Designing a minibinder against an aminotransferase family protein

An arginine on one of the target's helices meets the starting binder through both charge and hydrogen bonds, near an exposed strand edge. The target is a branched-chain amino acid aminotransferase/4-amino-4-deoxychorismate lyase from Pseudonocardiaceae, and the binder has 66 residues. All structures and binding outcomes here are computed, with no measurements behind them.

Target sequence: MALVNYGHFTSMRVDRGRVRGLARHLERLDRDARVVFGLGIAEDLVRAEIRRAIEGSTQPVYARANVFGPKFDPRVPEAEVEPDVVVTIGDLPPDDAPPLRVRTAGYQRDLPQVKHVGTFGLFYQRRIARKAGFDDALFVNPDGQVCEGSTWNICFLDGDKVVWPSAPVLPGIAMGLIQSGMNRSGLDYEVRPVAMSELSGFRAAFATNALSPVRPISVIDEVEYEVDEKAAARLRRSHDLTPEERV

Starting binder: SDDDFDEFEYVANIALLLAYKYQAENKDDDDDSRVVEIVIKKLGKGKYFVRLRTRNGKEIDFELVL

Backbone model:
Amino acid sequence: MALVNYGHFTSMRVDRGRVRGLARHLERLDRDARVVFGLGIAEDLVRAEIRRAIEGSTQPVYARANVFGPKFDPRVPEAEVEPDVVVTIGDLPPDDAPPLRVRTAGYQRDLPQVKHVGTFGLFYQRRIARKAGFDDALFVNPDGQVCEGSTWNICFLDGDKVVWPSAPVLPGIAMGLIQSGMNRSGLDYEVRPVAMSELSGFRAAFATNALSPVRPISVIDEVEYEVDEKAAARLRRSHDLTPEERV
Amino acid sequence: SDDDFDEFEYVANIALLLAYKYQAENKDDDDDSRVVEIVIKKLGKGKYFVRLRTRNGKEIDFELVL
């Protein structure tokens, strides 16, 4: 039996039957399904499977919704396939991880707008970074622009202004929630190209994802950053302005 | 640290393989008998409870020891 590694997913924290940014998660799953399979996946199907999967579990929990094509045939990949979903529930990671130390890598995810299961390259680049004494890799595209990490988006502080790379990246749910919260609070940020040569000019850097919304980065290559917990807290508050949504 | 995430992803991948094996062994490929939910619970160091659940509610339980 061969695994056909063709599909996409989303990961989330579920607490008291609620998810922060649930609508964004479901919209991305539907959008990604249309890209990958030619047909979307119904929001109420995904909600129902999450609800059933979390029955009887002590929350909060980690939930991962994997979208796949039960009838996908790699010999006819152009055929439209009705997607289905598998929901996996497990323990959340501890929230006491230290600031990240990352190494730049010349890499760009295939189809960066989709959170697909083609993750070999992410783990291979992380492996290289870890063997070099870092925790993870930060990707730089062929144009020399900073993109994203293996499982996270990045932003920087230019003085007090938050800067997000505009290079093609995964539209992470946490990144979107932070930006939405900043807009509602009147906090300033930019989305623009970020060259590798600019890294030494930033005061601080943060990794974002759905499970760890804001994690300071202390090192990129040889550049050391301030671990600015007050700024991290402001970014977390912006993220949290979007209320949790019932599954 | 990140080791707990890596171990969970490893166990989740094993659980998906178990779901595929179950599907193949039951020779029933309709929507209602498909495994659509997986519950993983850490029981101790290197030990996990895994439950596969089909859309029509059948449960298959495993204990994994790494």

That arginine is Arg52. The binder's first strand pairs with target Val87 and Ile89, while its first helix lies across the target's sheet. Each mutant is compared with the parent, the best design so far. Replaced residues belong to the binder, and the partners named for them belong to the target.

Lys21, in the helix, has no steady partner. Does Lys21 to Gln damage binding? Prediction: it does; binding suffers. Gln21 finds no partner either, and binder Arg34 loses contact with target Phe68. The contacts offer no clear explanation.

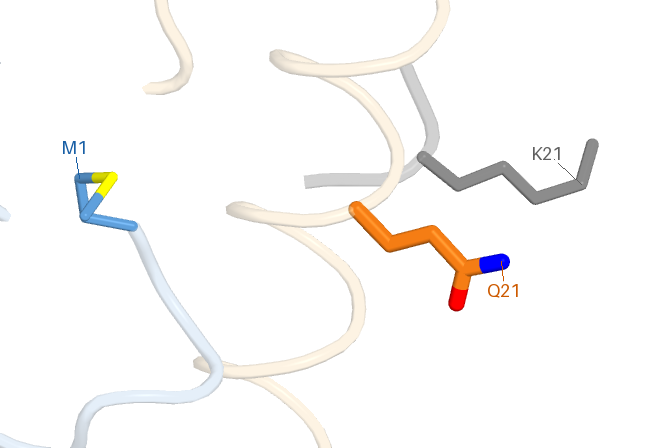
Lys21 to Gln near target Met1, with the old side chain gray, the new one orange and target residues blue. These views use one predicted model apiece and draw its polar contacts as dashes; the text goes by what most predictions agree on, which may be fewer bonds.

Val39, in the first strand, only grazes Ala53 and Ile89. How would Val39 to Arg change the interaction? Prediction: it would weaken it. Arg39 hydrogen bonds to Ser57 and the Ala53 backbone, but binder Glu37 no longer rests against target Arg52. New hydrogen bonds need not mean a better design.

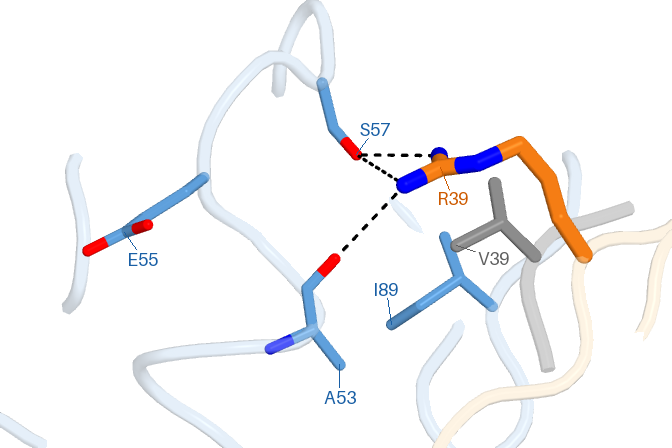
Val39 to Arg, with target Ala53, Glu55, Ser57 and Ile89.

Beside Val39, Glu37 forms a salt bridge with Arg52, and Ile38 covers Val86 and Thr88. Are Glu37 to Ile, Ile38 to Gln and Val39 to Leu together an upgrade? Prediction: no, a large downgrade. The mutant cannot be placed reliably on the target. A polar group in the snug site of Ile38 is a plausible cause, though untested alone.

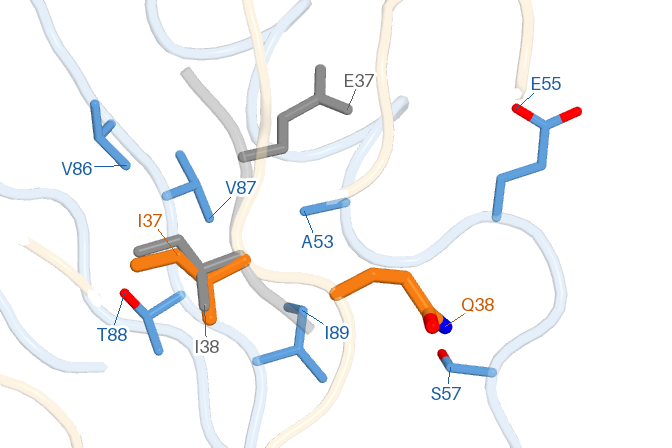
Glu37 to Ile and Ile38 to Gln, with target Ala53 and Val86 through Ile89.

Val36 lies against Glu49 and pairs its backbone with Val87. Does Val36 to Ser damage binding? Prediction: it doesn't; binding improves greatly. Ser36 keeps both contacts and hydrogen bonds to Glu49, whose carboxylate probably prefers a hydroxyl to a hydrocarbon. Although the binder's helix loses salt bridges to target Arg126 and Arg215, this mutant becomes the parent.

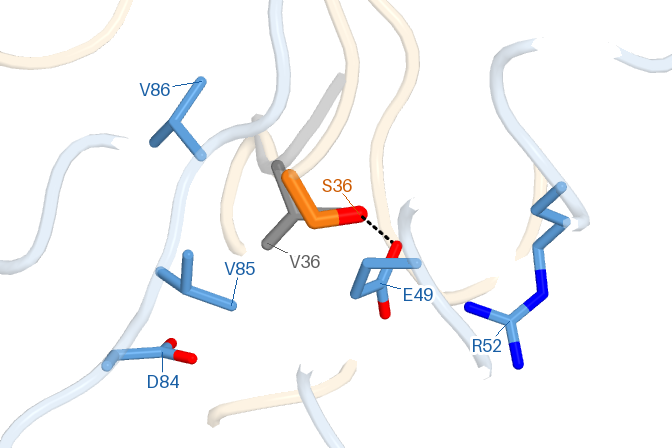
Val36 to Ser, with target Glu49, Arg52 and Val86.

Phe8, in the helix, rests on Tyr62 and Gly90. How would Phe8 to Asn change the interaction? Prediction: it would weaken it sharply. Asn8 still touches Tyr62 and hydrogen bonds to the Asp91 backbone, but the binder shifts, and its Phe5 leaves target Tyr62 and Pro93. This patch seems to need a nonpolar anchor.

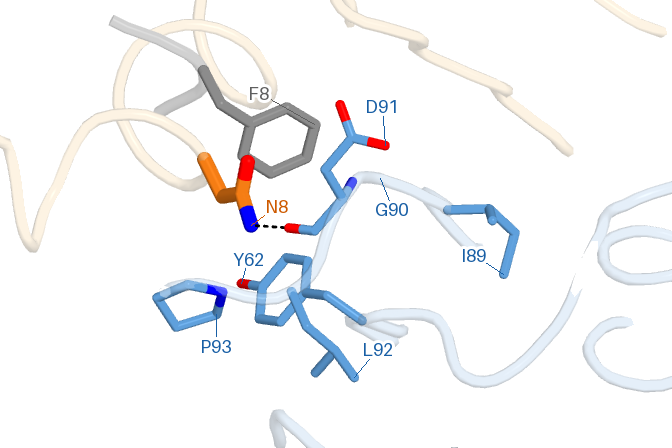
Phe8 to Asn, with target Tyr62, Gly90, Asp91 and Pro93.

Val39 still lightly brushes Ala53 and Ile89. Is Val39 to Lys an upgrade? Prediction: no, a sideways move, so the parent stays. Lys39 hydrogen bonds to the Glu55 backbone. Binder Glu37 loses its packing against target Arg52 here too, so that loss alone cannot explain the arginine mutant's decline.

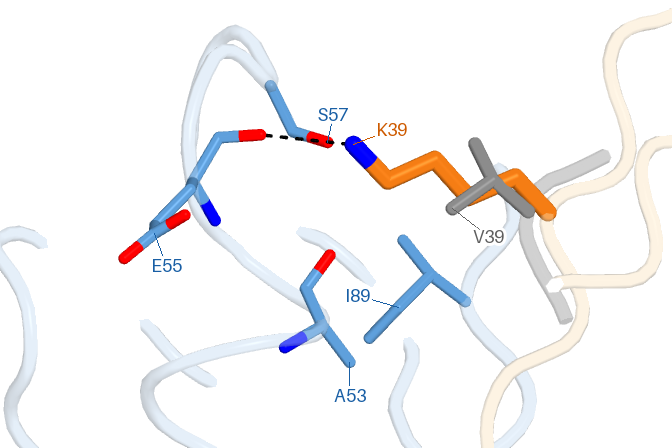
Val39 to Lys, with target Ala53, Glu55 and Ile89.

Arg34, in a loop, touches Pro70 and forms a salt bridge with Asp84, while Glu37 bridges to Arg52. Does combining Arg34 to Gln with Glu37 to Gly damage binding? Prediction: it does; binding suffers. Both salt bridges vanish, and the new residues hardly reach the target. Glycine may also loosen the strand, but either replacement could be responsible.

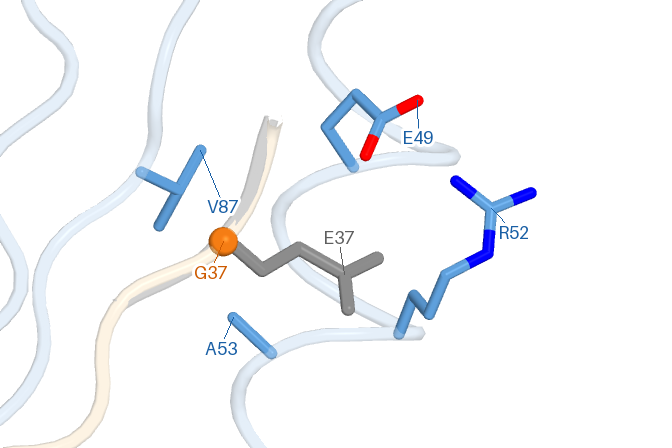
Glu37 to Gly, with target Glu49, Arg52 and Ala53.

Leu16, in the helix, sits on Asn66 and Val86, and Arg34 holds Asp84. How would Leu16 to Phe with Arg34 to Tyr change the interaction? Prediction: it would weaken it greatly. Phe16 keeps only Val86, Tyr34 trades the salt bridge for a hydrogen bond, and binder Tyr20 leaves target Phe68. Added bulk, lost charge or both may be the cause.

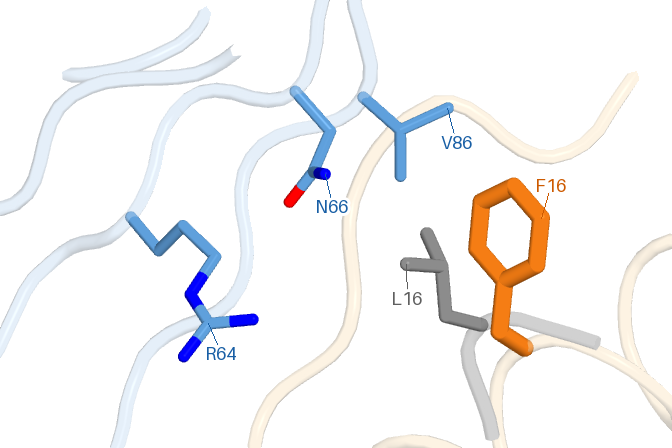
Leu16 to Phe, with target Arg64, Asn66 and Val86.

Glu9, in the helix, forms a salt bridge with Arg64, as Glu37 does with Arg52. Is Glu9 to Arg with Glu37 to Asp an upgrade? Prediction: no, a downgrade. Asp37 keeps its bridge, while Arg9 loses the Arg64 pairing and sits near the positive Arg126. The charge reversal is the likelier cause, though it is not isolated.

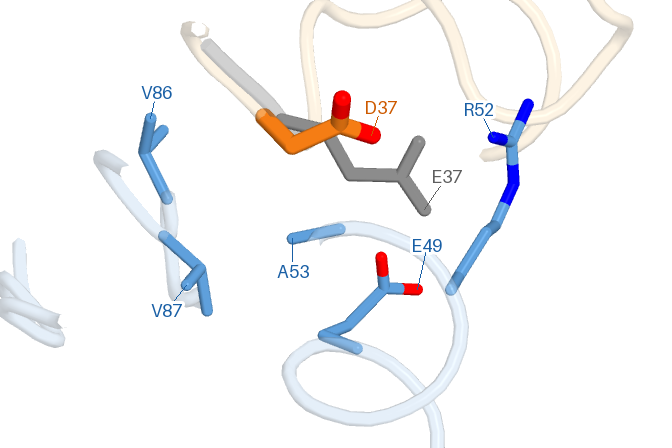
Glu37 to Asp, with target Glu49, Arg52 and Ala53.

Along the helix, Phe8 rests on Tyr62 and Gly90, Asn13 hydrogen bonds to Arg64, and Leu17 skims Leu3. Do Phe8 to Leu, Asn13 to Asp and Leu17 to Ala together damage binding? Prediction: they don't; binding improves. Leu8 fits against Tyr62 and Pro93, Asp13 forms a salt bridge with Arg64, and Ala17 stays peripheral. The binder's N-terminal end also gains contacts with target Pro93, Pro94 and Arg215. Better packing and charge matching may both contribute, and all three replacements enter the parent.

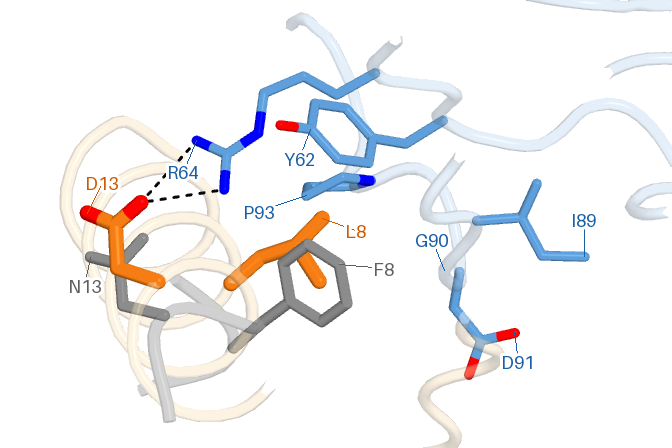
Phe8 to Leu and Asn13 to Asp, with target Tyr62, Arg64 and Pro93.

Asp4 now leans on Pro93, and Leu16 on Asn66 and Val86. How would Asp4 to Tyr with Leu16 to Met change the interaction? Prediction: it would weaken it. Both keep their partners, and Tyr4 hydrogen bonds to the Asp91 backbone. However, binder Ser1, Asp2 and Leu8 lose target Pro94, Arg215 and Pro93 respectively, suggesting that the start of the helix is unsettled.

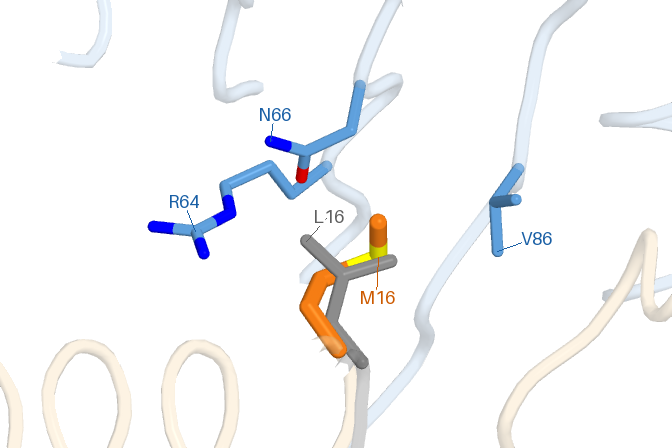
Leu16 to Met, with target Arg64, Asn66 and Val86.

Arg55, in a loop, forms salt bridges with Glu49 and Asp84, and its backbone bonds to Arg52. Is Arg55 to Asn an upgrade? Prediction: no, a downgrade. Asn55 merely brushes Arg52, and binder Ser36 loses its hydrogen bond to target Glu49. These acids apparently need a long, positive partner.

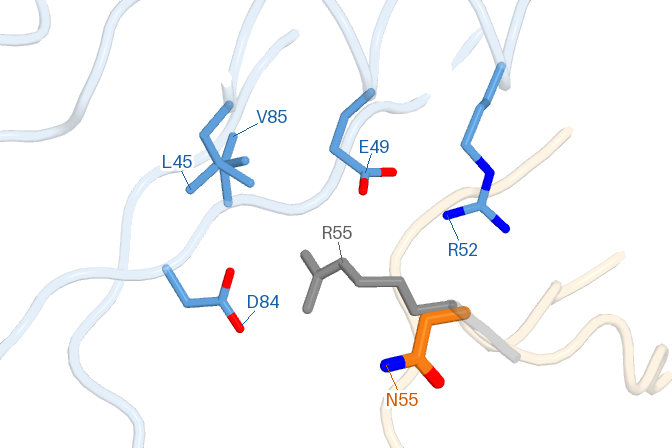
Arg55 to Asn, with target Glu49, Arg52 and Asp84.

Ile38 covers Val86 and Thr88, its backbone paired with Val87 and Ile89. Does Ile38 to Met damage binding? Prediction: it does; binding suffers badly. Met38 keeps these contacts, yet binder Ser1, Asp4 and Leu8 lose their hold on target Pro93 and Pro94. Branched isoleucine may steady the strand and neighboring helix better than a flexible chain.

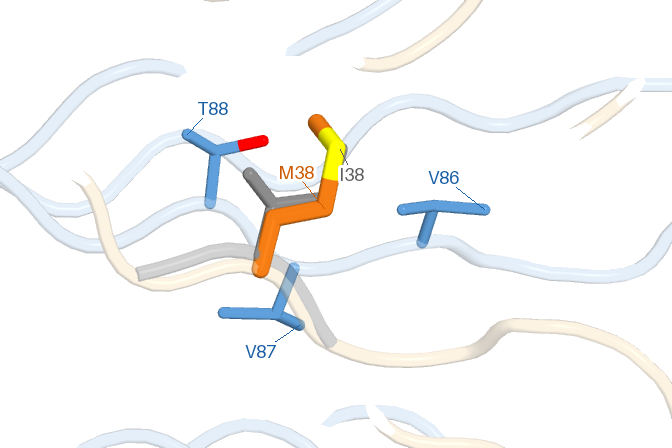
Ile38 to Met, with target Val86, Val87 and Thr88.

Glu37 bridges to Arg52 and touches Ala53, but lies near the negative Glu49. How would Glu37 to Gln change the interaction? Prediction: it likely wouldn't change it, and the parent stays. Gln37 keeps the packing and hydrogen bonds to Glu49. Relief from repulsion may offset the lost salt bridge.

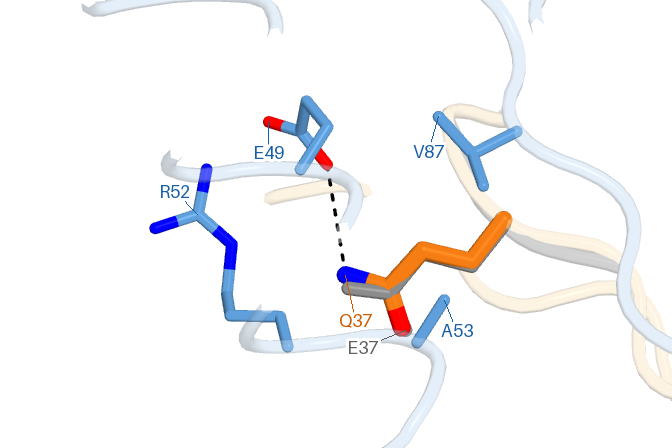
Glu37 to Gln, with target Glu49, Arg52 and Ala53.

Asp4 touches Pro93, and Glu37 remains between Glu49 and Arg52. Is Asp4 to Glu with Glu37 to Val an upgrade? Prediction: yes, and both are kept. Glu4 stays on Pro93, while Val37 nestles against Arg52 and Ala53. Valine suits strands and removes the repulsion from Glu49, but its share of the gain cannot be separated from that of Glu4.

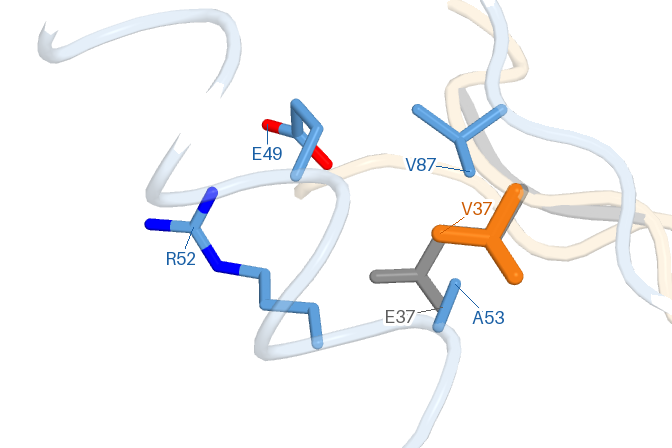
Glu37 to Val, with target Glu49, Arg52 and Ala53.

This last mutant is the best overall, with a confidently modelled interface and predicted binding far better than the start. It carries Glu4, Leu8, Asp13, Ala17, Ser36 and Val37.

Final binder: SDDEFDELEYVADIALALAYKYQAENKDDDDDSRVSVIVIKKLGKGKYFVRLRTRNGKEIDFELVL

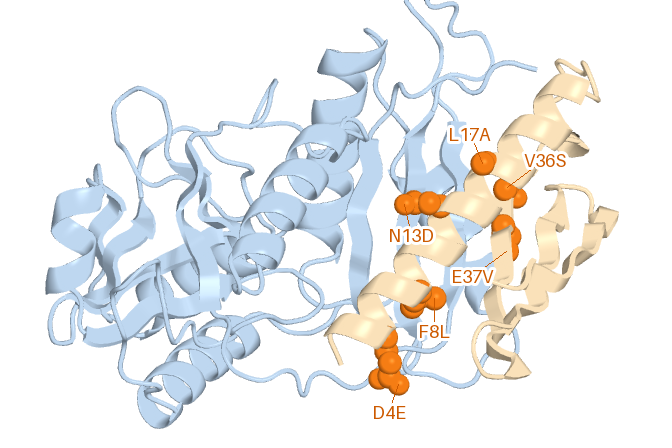
The final complex, with the target pale blue, the binder pale orange and side chains that differ from the start as orange spheres.

The predictions favor a binder strand paired with target Val87 and Ile89, with serine at binder position 36 for target Glu49 and isoleucine at 38 over target Val86 and Thr88. Position 37 can do without its charge. Binder Arg55 and Arg34 suit the acidic patch around target Asp84. On the binder's helix, the predictions favor a nonpolar residue at 8 for target Tyr62 and Pro93, leucine at 16, and acids facing target Arg64, Arg126, Arg130 and Arg215. They argue against asparagine at 8 or 55, methionine at 38, arginine at 39, glutamine at 21 and, less certainly, positive charge at 9.